Mutating a nanobody against a NIPSNAP domain-containing protein

The target, a NIPSNAP domain-containing protein from Actinomycetota: MLLEIRRYTIVTGKRDEFIAWFESDVLPVMEAAGMRIVGQFVSDDDPDAFFYLRSFADTDERGRQYAAVYGSDLWKTTLAPYALALETDARVEVVTPTAGSALR

The starting nanobody, numbered sequentially along the chain like the target: QVQLQESGGGLVQSGGSLRLSCAASRNISEDTPFGWYRQAPGNQRELVASIFAKDRTKYVDSVKGRFTISRDIAENTVYLQMNSLNPEDTAVYYCKGLIPSPDDPDIYWGKGTQVTVSS

Predicted structure:
């Protein structure tokens, strides 16, 4: 299992709008491609920070599901323009569970 | 990792023109979203123009008809042609790319280029 820990900084004042769009328009596309979305979170300390976690079985599955989402016409023509406008920064950490991890 | 480098800024008189360039360190695709942003002193960075798949473009109202975003895939470069400049266009201009990749961060910014429009 690979887990992506994704942190986005959203344009100030737009985080609630972004979350509504993400959950309505982006999540269904990612899930239809087979992506497993573990959850979405907001920062308690940074009002502009949004997190979501997604997992993959291996790097081959991750590559295929990336191509299915980000190579789609829906992403390219409709979702990407909105993401470009509202996401001011992104930080991604790819992690692997330890032997004792409950999440696997 | 993708690096973005802006150039073409400078001092210009009101009514003049400038062409900004944003060179990418890796091949860009015709589907890669890019945007030009600007930041005047004391203000937040704002989106000015963007380009998407199939060369679709969007502009903020204050620059429509004066600014044109374009790209040259062979040169790995995104351009902003700025015509009929006025002093309110004075800002640092930044290039931004949205490049989702398993190996890299999704969002890249250039370091910016200063545009100053004198009255």
């Amino acid at each position: 299992m690979l887990l992506e820990i994704r942190r986005y900084t959203i344009v100030t004042g737009k985080r609630d709008e972004f979350i509504a769009w993400f959950e309505s328009d982006v999540l269904p596309v990612m899930e239809a491609a087979g992506m497993r979305i573990v959850g979405q979170f907001v920062s308690d300390d940074d009002p502009d920070a949004f997190f979501y976690l997604r997992s993959f079985a291996d790097t081959d599955e991750r590559g295929r599901q990336y191509a299915a989402v980000y190579g789609s016409d829906l992403w390219k023509t409709t979702l990407a323009p909105y993401a470009l406008a509202l996401e001011t920064d992104a930080r991604v950490e790819v992690v692997t569970p330890t032997a004792g991890s409950a999440l696997r | 990792q993708v690096q973005l480098q802006e150039s073409g800024g400078g001092l210009v008189q009101s009514g003049g023109s400038l062409r900004l360039s944003c060179a990418a360190s890796r091949n860009i695709s015709e589907d890669t979203p890019f945007g030009w942003y600007r930041q005047a002193p004391g203000n937040q960075r704002e989106l000015v123009a963007s380009i998407f798949a199939k060369d679709r473009t969007k502009y903020v109202d204050s620059v429509k008809g004066r600014f044109t975003i374009s790209r040259d895939i062979a040169e790995n470069t995104v351009y902003l042609q700025m015509n009929s400049l006025n002093p309110e266009d004075t800002a640092v201009y930044y290039c931004k790319g949205l490049i989702p990749s398993p190996d890299d961060p999704d969002i890249y910014w250039g370091k910016g280029t200063q545009v100053t429009v004198s009255s």

All structures and binding effects described here were computed, not measured.

The first variant combined P33R and F34L in CDR1 with S101N in CDR3. P33 had grazed the target's A80 and L84, F34 its L84, and S101 its Y66. Predicted affinity came out far behind the starting design, which remained the template. The variant could not be placed with confidence, so there were no contacts to explain the loss.

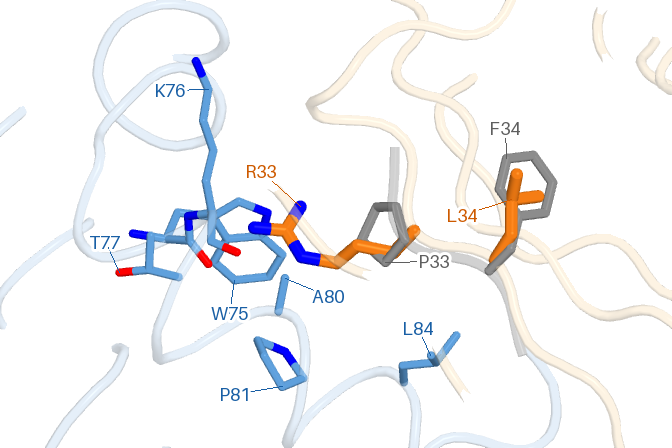
P33R and F34L laid onto the earlier pose near target K76, A80, P81 and L84, with old side chains gray, new ones orange and target residues blue. These views use one predicted model apiece and draw its polar contacts as dashes; the description keeps to bonds found in a majority of the models.

K58D changed a CDR2 lysine that only brushed the target's P81. The predicted effect was stronger binding, and this became the template. D58 made no lasting contact, but in CDR3, D103 gained a salt bridge to target R62 and P105 settled against A90. Binder L47 left target A85, and binder D106 came near the like-charged E87. The benefit was presumably indirect.

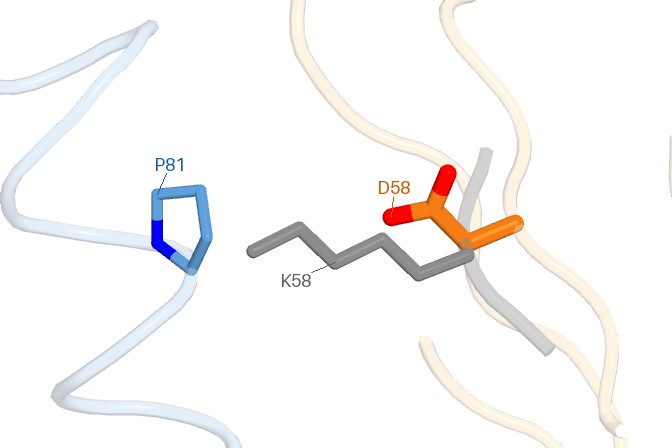
K58D beside target P81.

S101I replaced the CDR3 serine at the edge of the target's Y66. It favored binding in the model and was carried forward. The isoleucine touched Y66 just as lightly, so the contacts did not explain the gain.

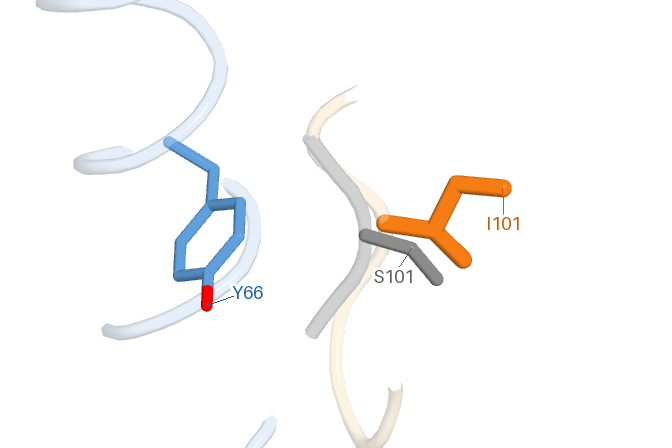
S101I beside target Y66.

K54Q in CDR2 was tried with P102S and I107Y in CDR3. K54 had skimmed the target's T77, P102 had rested on R62 and Y66, and I107 on E87, D89 and A90. Computed affinity fell far behind the template, and no reliable pose emerged. Disturbing well-packed CDR3 positions was a plausible cause, though the mutations could not be separated.

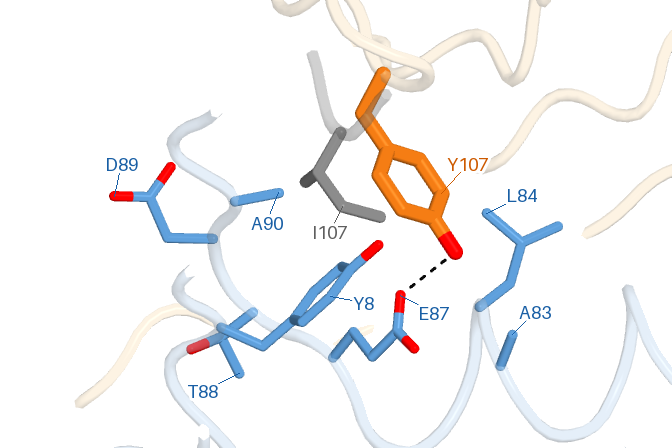
I107Y among target Y8, E87, T88, D89 and A90.

Next came D31E and P33L in CDR1, with I107V. D31 had formed a salt bridge with the target's K76, P33 lay lightly against A80 and L84, and I107 covered E87, D89 and A90. Binding was expected to weaken. L33 packed against target A80, P81 and L84, but E31 lost the salt bridge and V107 lost E87. The added packing apparently did not make up for the losses.

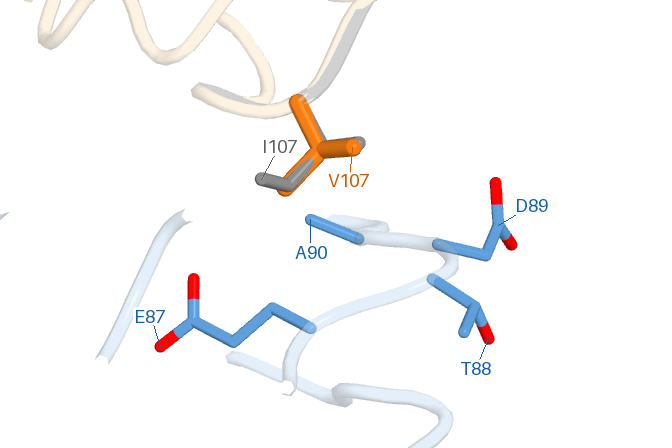
I107V beside target E87, T88, D89 and A90.

P105W changed a CDR3 proline lying along the target's strand at A90, R91 and V92. It strongly disfavored binding in the prediction. The tryptophan moved to target Y8, Y66 and Y70, while binder P100 lost Y70 and P102 lost R62 and Y66. The large ring seemed to find room at the expense of the rest of the loop.

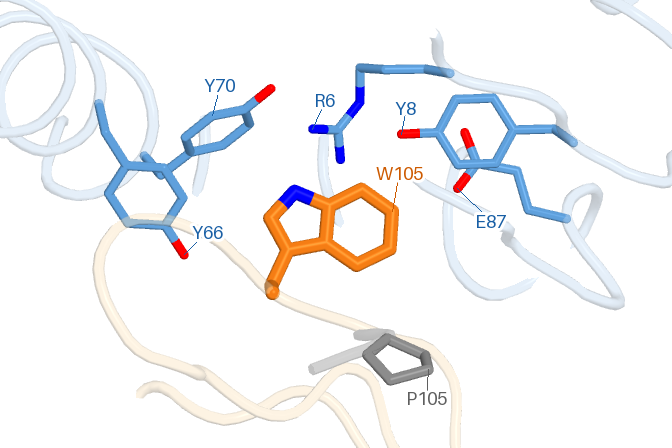
P105W near target R6, Y8, Y66 and Y70, with the old binder laid onto the new pose.

I99Y, P100Y and D103G were made together in CDR3. I99 had no persistent contact, P100 sat on the target's Y70, and D103 paired with R62. Predicted affinity came out ahead, and all three entered the template. Y99 still made no stable contact, but Y100 packed against target Y70 and W75 and hydrogen-bonded to W75. G103 gave up the salt bridge, and its backbone bonded to target E4 and Y66. The backbone of binder D104 also reached target R6, Y37 bonded to the L84 backbone, and I107 gained Y8. Aromatic packing and a closer backbone fit may both have helped.

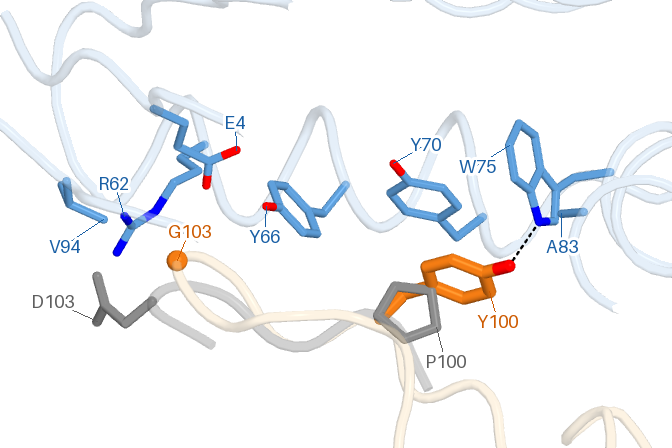
D103G and P100Y with target E4, R62, Y66, Y70 and W75.

A53T enlarged a CDR2 alanine resting on the target's K76. The predicted effect was neither stronger nor weaker binding, so the template kept alanine. Threonine reached T77 as well, suggesting spare room but little to gain from filling it.

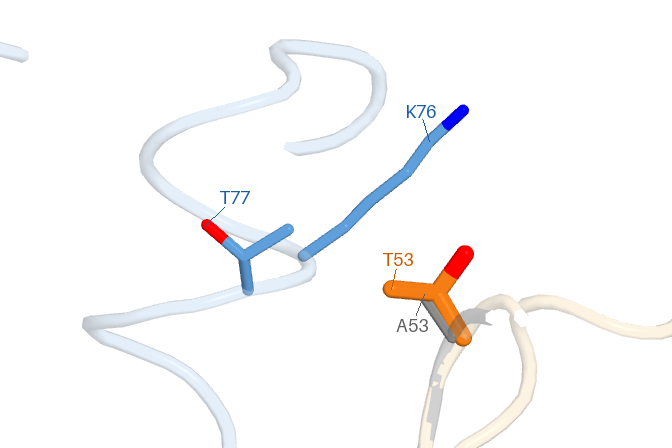
A53T beside target K76 and T77.

F52N removed a CDR2 ring that covered the target's A80, P81 and L84. It was binding-neutral in the model and was not kept. N52 retained only P81, but binder P33 now packed against L84, which may have compensated.

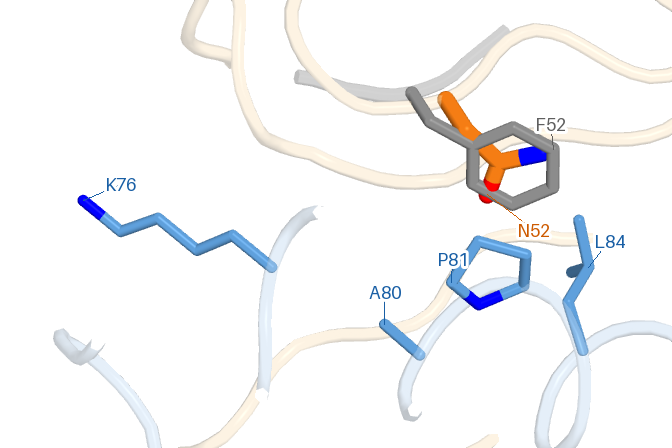
F52N facing target A80, P81 and L84.

D31G, I101M and D106L followed. D31 held the target's K76, and I101 brushed Y66. D106, in CDR3, formed a salt bridge with target R6 and both packed against and hydrogen-bonded to Y8, though it lay near E87. Computed affinity came out behind the template. G31 and L106 kept only glancing contacts, and M101 still just brushed Y66. Losing the salt bridges probably outweighed any relief from the repulsion with E87.

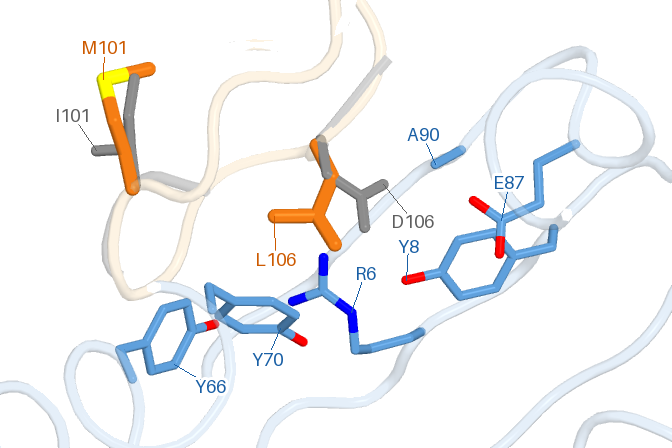
D106L and I101M with target R6, Y8, Y66, Y70 and E87.

Y100W altered the tyrosine that lay against the target's Y70 and W75 and hydrogen-bonded to the latter. Binding was expected to stay about the same, and tyrosine was retained. W100 lost the hydrogen bond but kept both aromatic neighbors and added target A80, apparently a fair exchange.

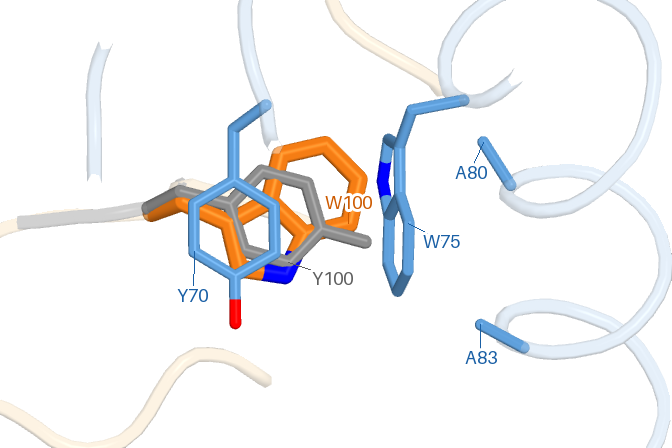
Y100W among target Y70, W75, A80 and A83.

P102E replaced the proline seated on the target's R62 and Y66. It strongly disfavored binding in the prediction. E102 only grazed Y66 and did not pair with R62. The backbone bonds from binder G103 and D104 to target E4, Y66 and R6 disappeared, although D104 found a salt bridge to R6. Proline restricts the backbone, and it had probably been holding this stretch in shape.

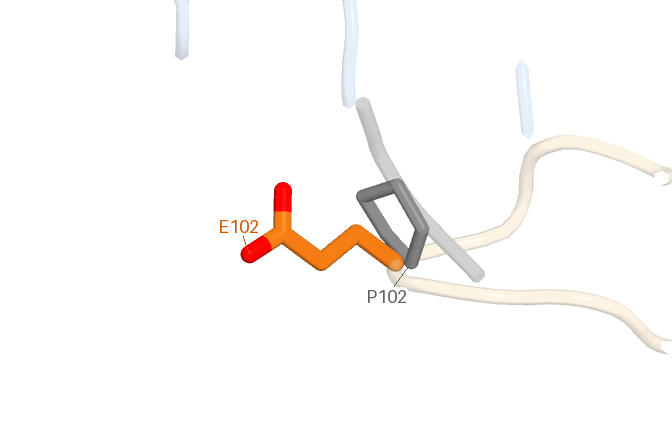
P102E, with the old binder laid onto the new pose.

P102M put methionine at the same site against the target's R62 and Y66. Predicted affinity came out behind the template, by less than with glutamate. M102 kept both contacts and added target G63, yet the same neighboring backbone bonds were lost. Nonpolar packing thus seemed to replace only part of what proline supplied.

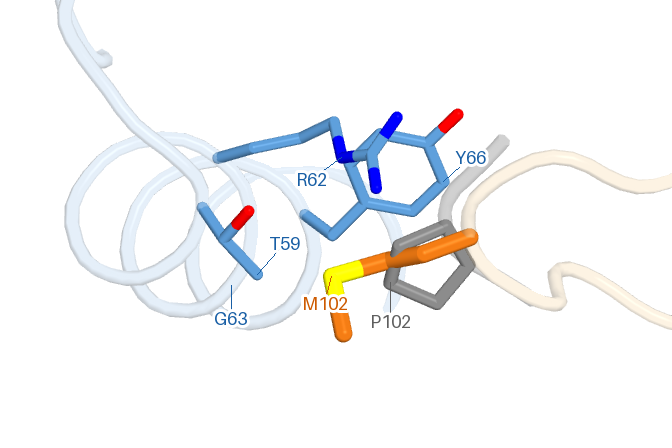
M102 from the P102M mutation among target T59, R62, G63 and Y66.

R56T in CDR2 was combined with I101L and G103D. R56 had hydrogen-bonded to the backbone of the target's T77, I101 brushed Y66, and the G103 backbone bonded to E4 and Y66. The predicted effect was much weaker binding. T56 lost its hold, L101 changed little, and D103 traded the backbone bonds for its old salt bridge to R62. Binder Y100 and D104 also lost their hydrogen bonds. This fitted a preference for glycine at 103, though the other mutations may have shared the blame.

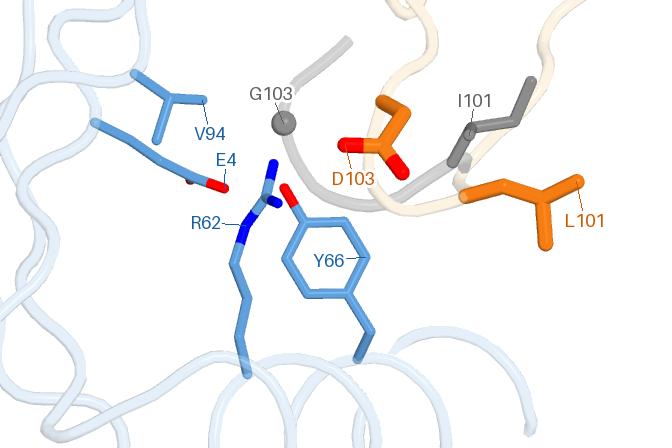
G103D and I101L with target E4, R62, Y66 and V94.

I107V, this time alone, shortened the side chain touching the target's Y8 and E87 through A90. It was binding-neutral in the model, and isoleucine stayed. Valine gave up Y8 and T88 but kept E87, D89 and A90, which seemed sufficient. That pointed toward the CDR1 mutations in the earlier D31E, P33L and I107V variant, although the template had since changed.

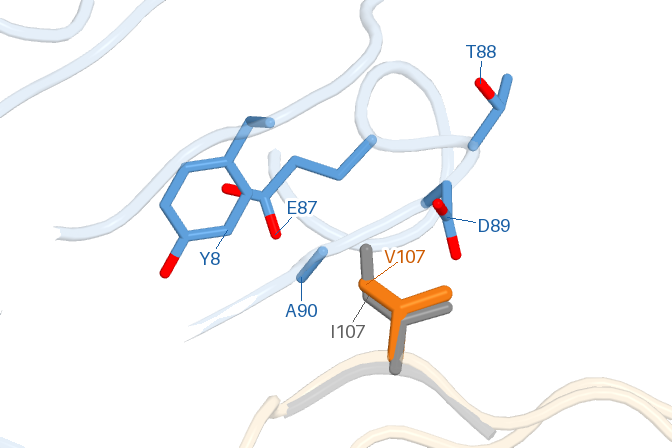
I107V beside target Y8 and E87 through A90.

P105W was tried on the current template, where the proline rested on the target's A90 and V92. Computed affinity came out behind. This time the tryptophan stayed on the strand and added R91, but binder D104 lost its backbone bond to target R6. On both templates, replacing this proline with a bulky ring appeared to unsettle its neighbors.

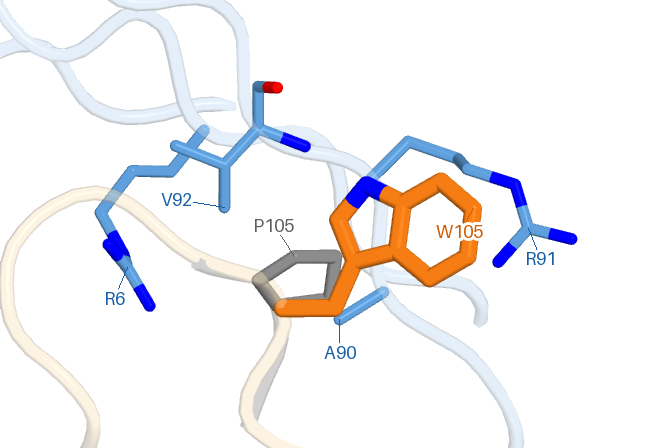
P105W with target R6, A90, R91 and V92.

G35D in CDR1 and S50D in CDR2 were paired with D104Y. G35 and S50 had lightly touched the target's L84, while D104 bound R6 through its backbone. Binding was expected to weaken. Y104 kept that bond, D50 had no lasting contact, and D35 pressed against L84. Binder Y37 lost its bond to the L84 backbone, and I107 lost target Y8 and T88. A carboxylate against a leucine was a plausible but unisolated cause.

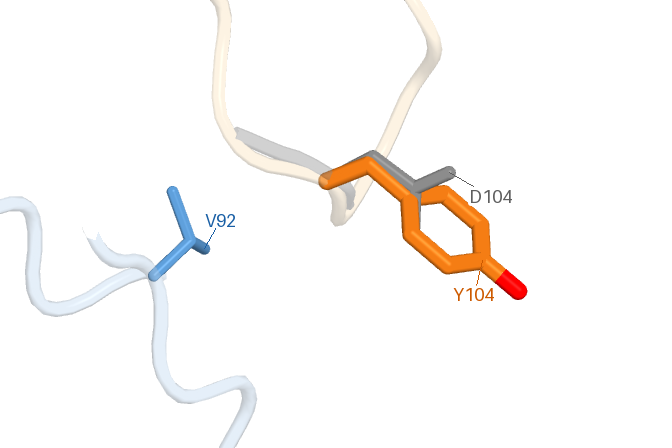
D104Y near target V92.

Y100F, I101L and P105G changed the CDR3 residues lying against the target's Y70 and W75, near Y66, and on A90 and V92, respectively. Together they disfavored binding in the prediction. F100 kept its packing without the hydrogen bond, L101 still brushed Y66, G105 hardly reached the strand, and binder I107 lost target Y8. Since Y100W had shed the same bond at no evident cost, losing the proline was a reasonable suspect.

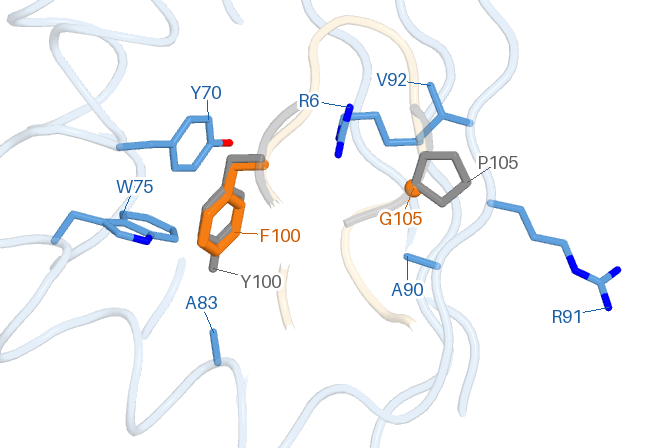
Y100F and P105G with target Y70, W75, A90 and V92.

I107R put a positive charge where isoleucine contacted the target's Y8 and E87 through A90. Predicted affinity came out far behind the template. R107 did form a salt bridge with E87, but it lost Y8 and T88. Binder R56, L98 and D104 also lost their contacts with target T77, A83 and R6. The long, charged side chain probably shifted the whole fit, costing more than the bridge returned.

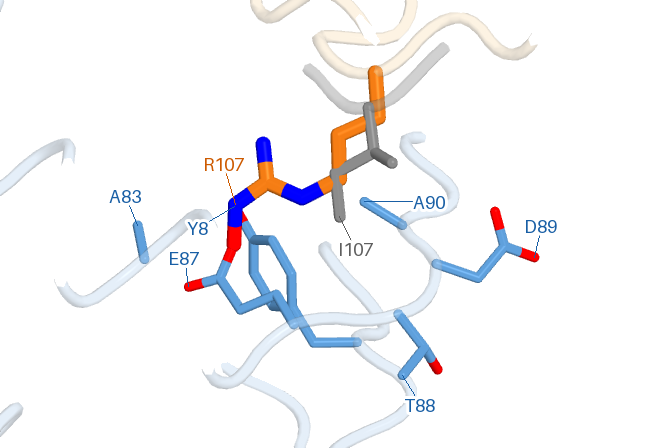
I107R among target Y8, A83, E87, D89 and A90.

The best design carried K58D, I99Y, P100Y, S101I and D103G. It had a confidently modelled interface and far better predicted binding than the start.

Its sequence: QVQLQESGGGLVQSGGSLRLSCAASRNISEDTPFGWYRQAPGNQRELVASIFAKDRTDYVDSVKGRFTISRDIAENTVYLQMNSLNPEDTAVYYCKGLYYIPGDPDIYWGKGTQVTVSS

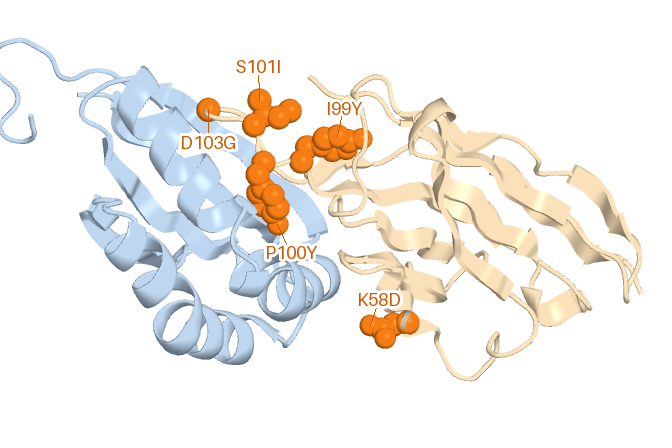
The final complex, with the target pale blue, the binder pale orange and side chains that differ from the start as orange spheres.

For this target, the predictions favored a well-shaped CDR3 whose backbone could hydrogen-bond to the target's E4, R6 and Y66. That meant proline at 102 against target R62 and Y66, probably glycine at 103, and proline at 105 against A90 and V92. Position 100 suited tyrosine or tryptophan against target Y70 and W75, and 107 suited isoleucine or valine against E87, D89 and A90. Aspartate at 58 and isoleucine at 101 helped in the model for reasons that remained unclear.

Binder D31, D106 and R56, holding target K76, R6 and the T77 backbone, looked worth keeping, though each was changed only alongside other mutations. Binder Y37, K96, L98 and W109 gripped the target's stretch from A83 to T88 but were never varied, while positions 52 and 53 tolerated the substitutions tried. The predictions argued against replacing the prolines at 102 and 105, and against buying a salt bridge, as with arginine at 107, at the cost of packing and backbone bonds.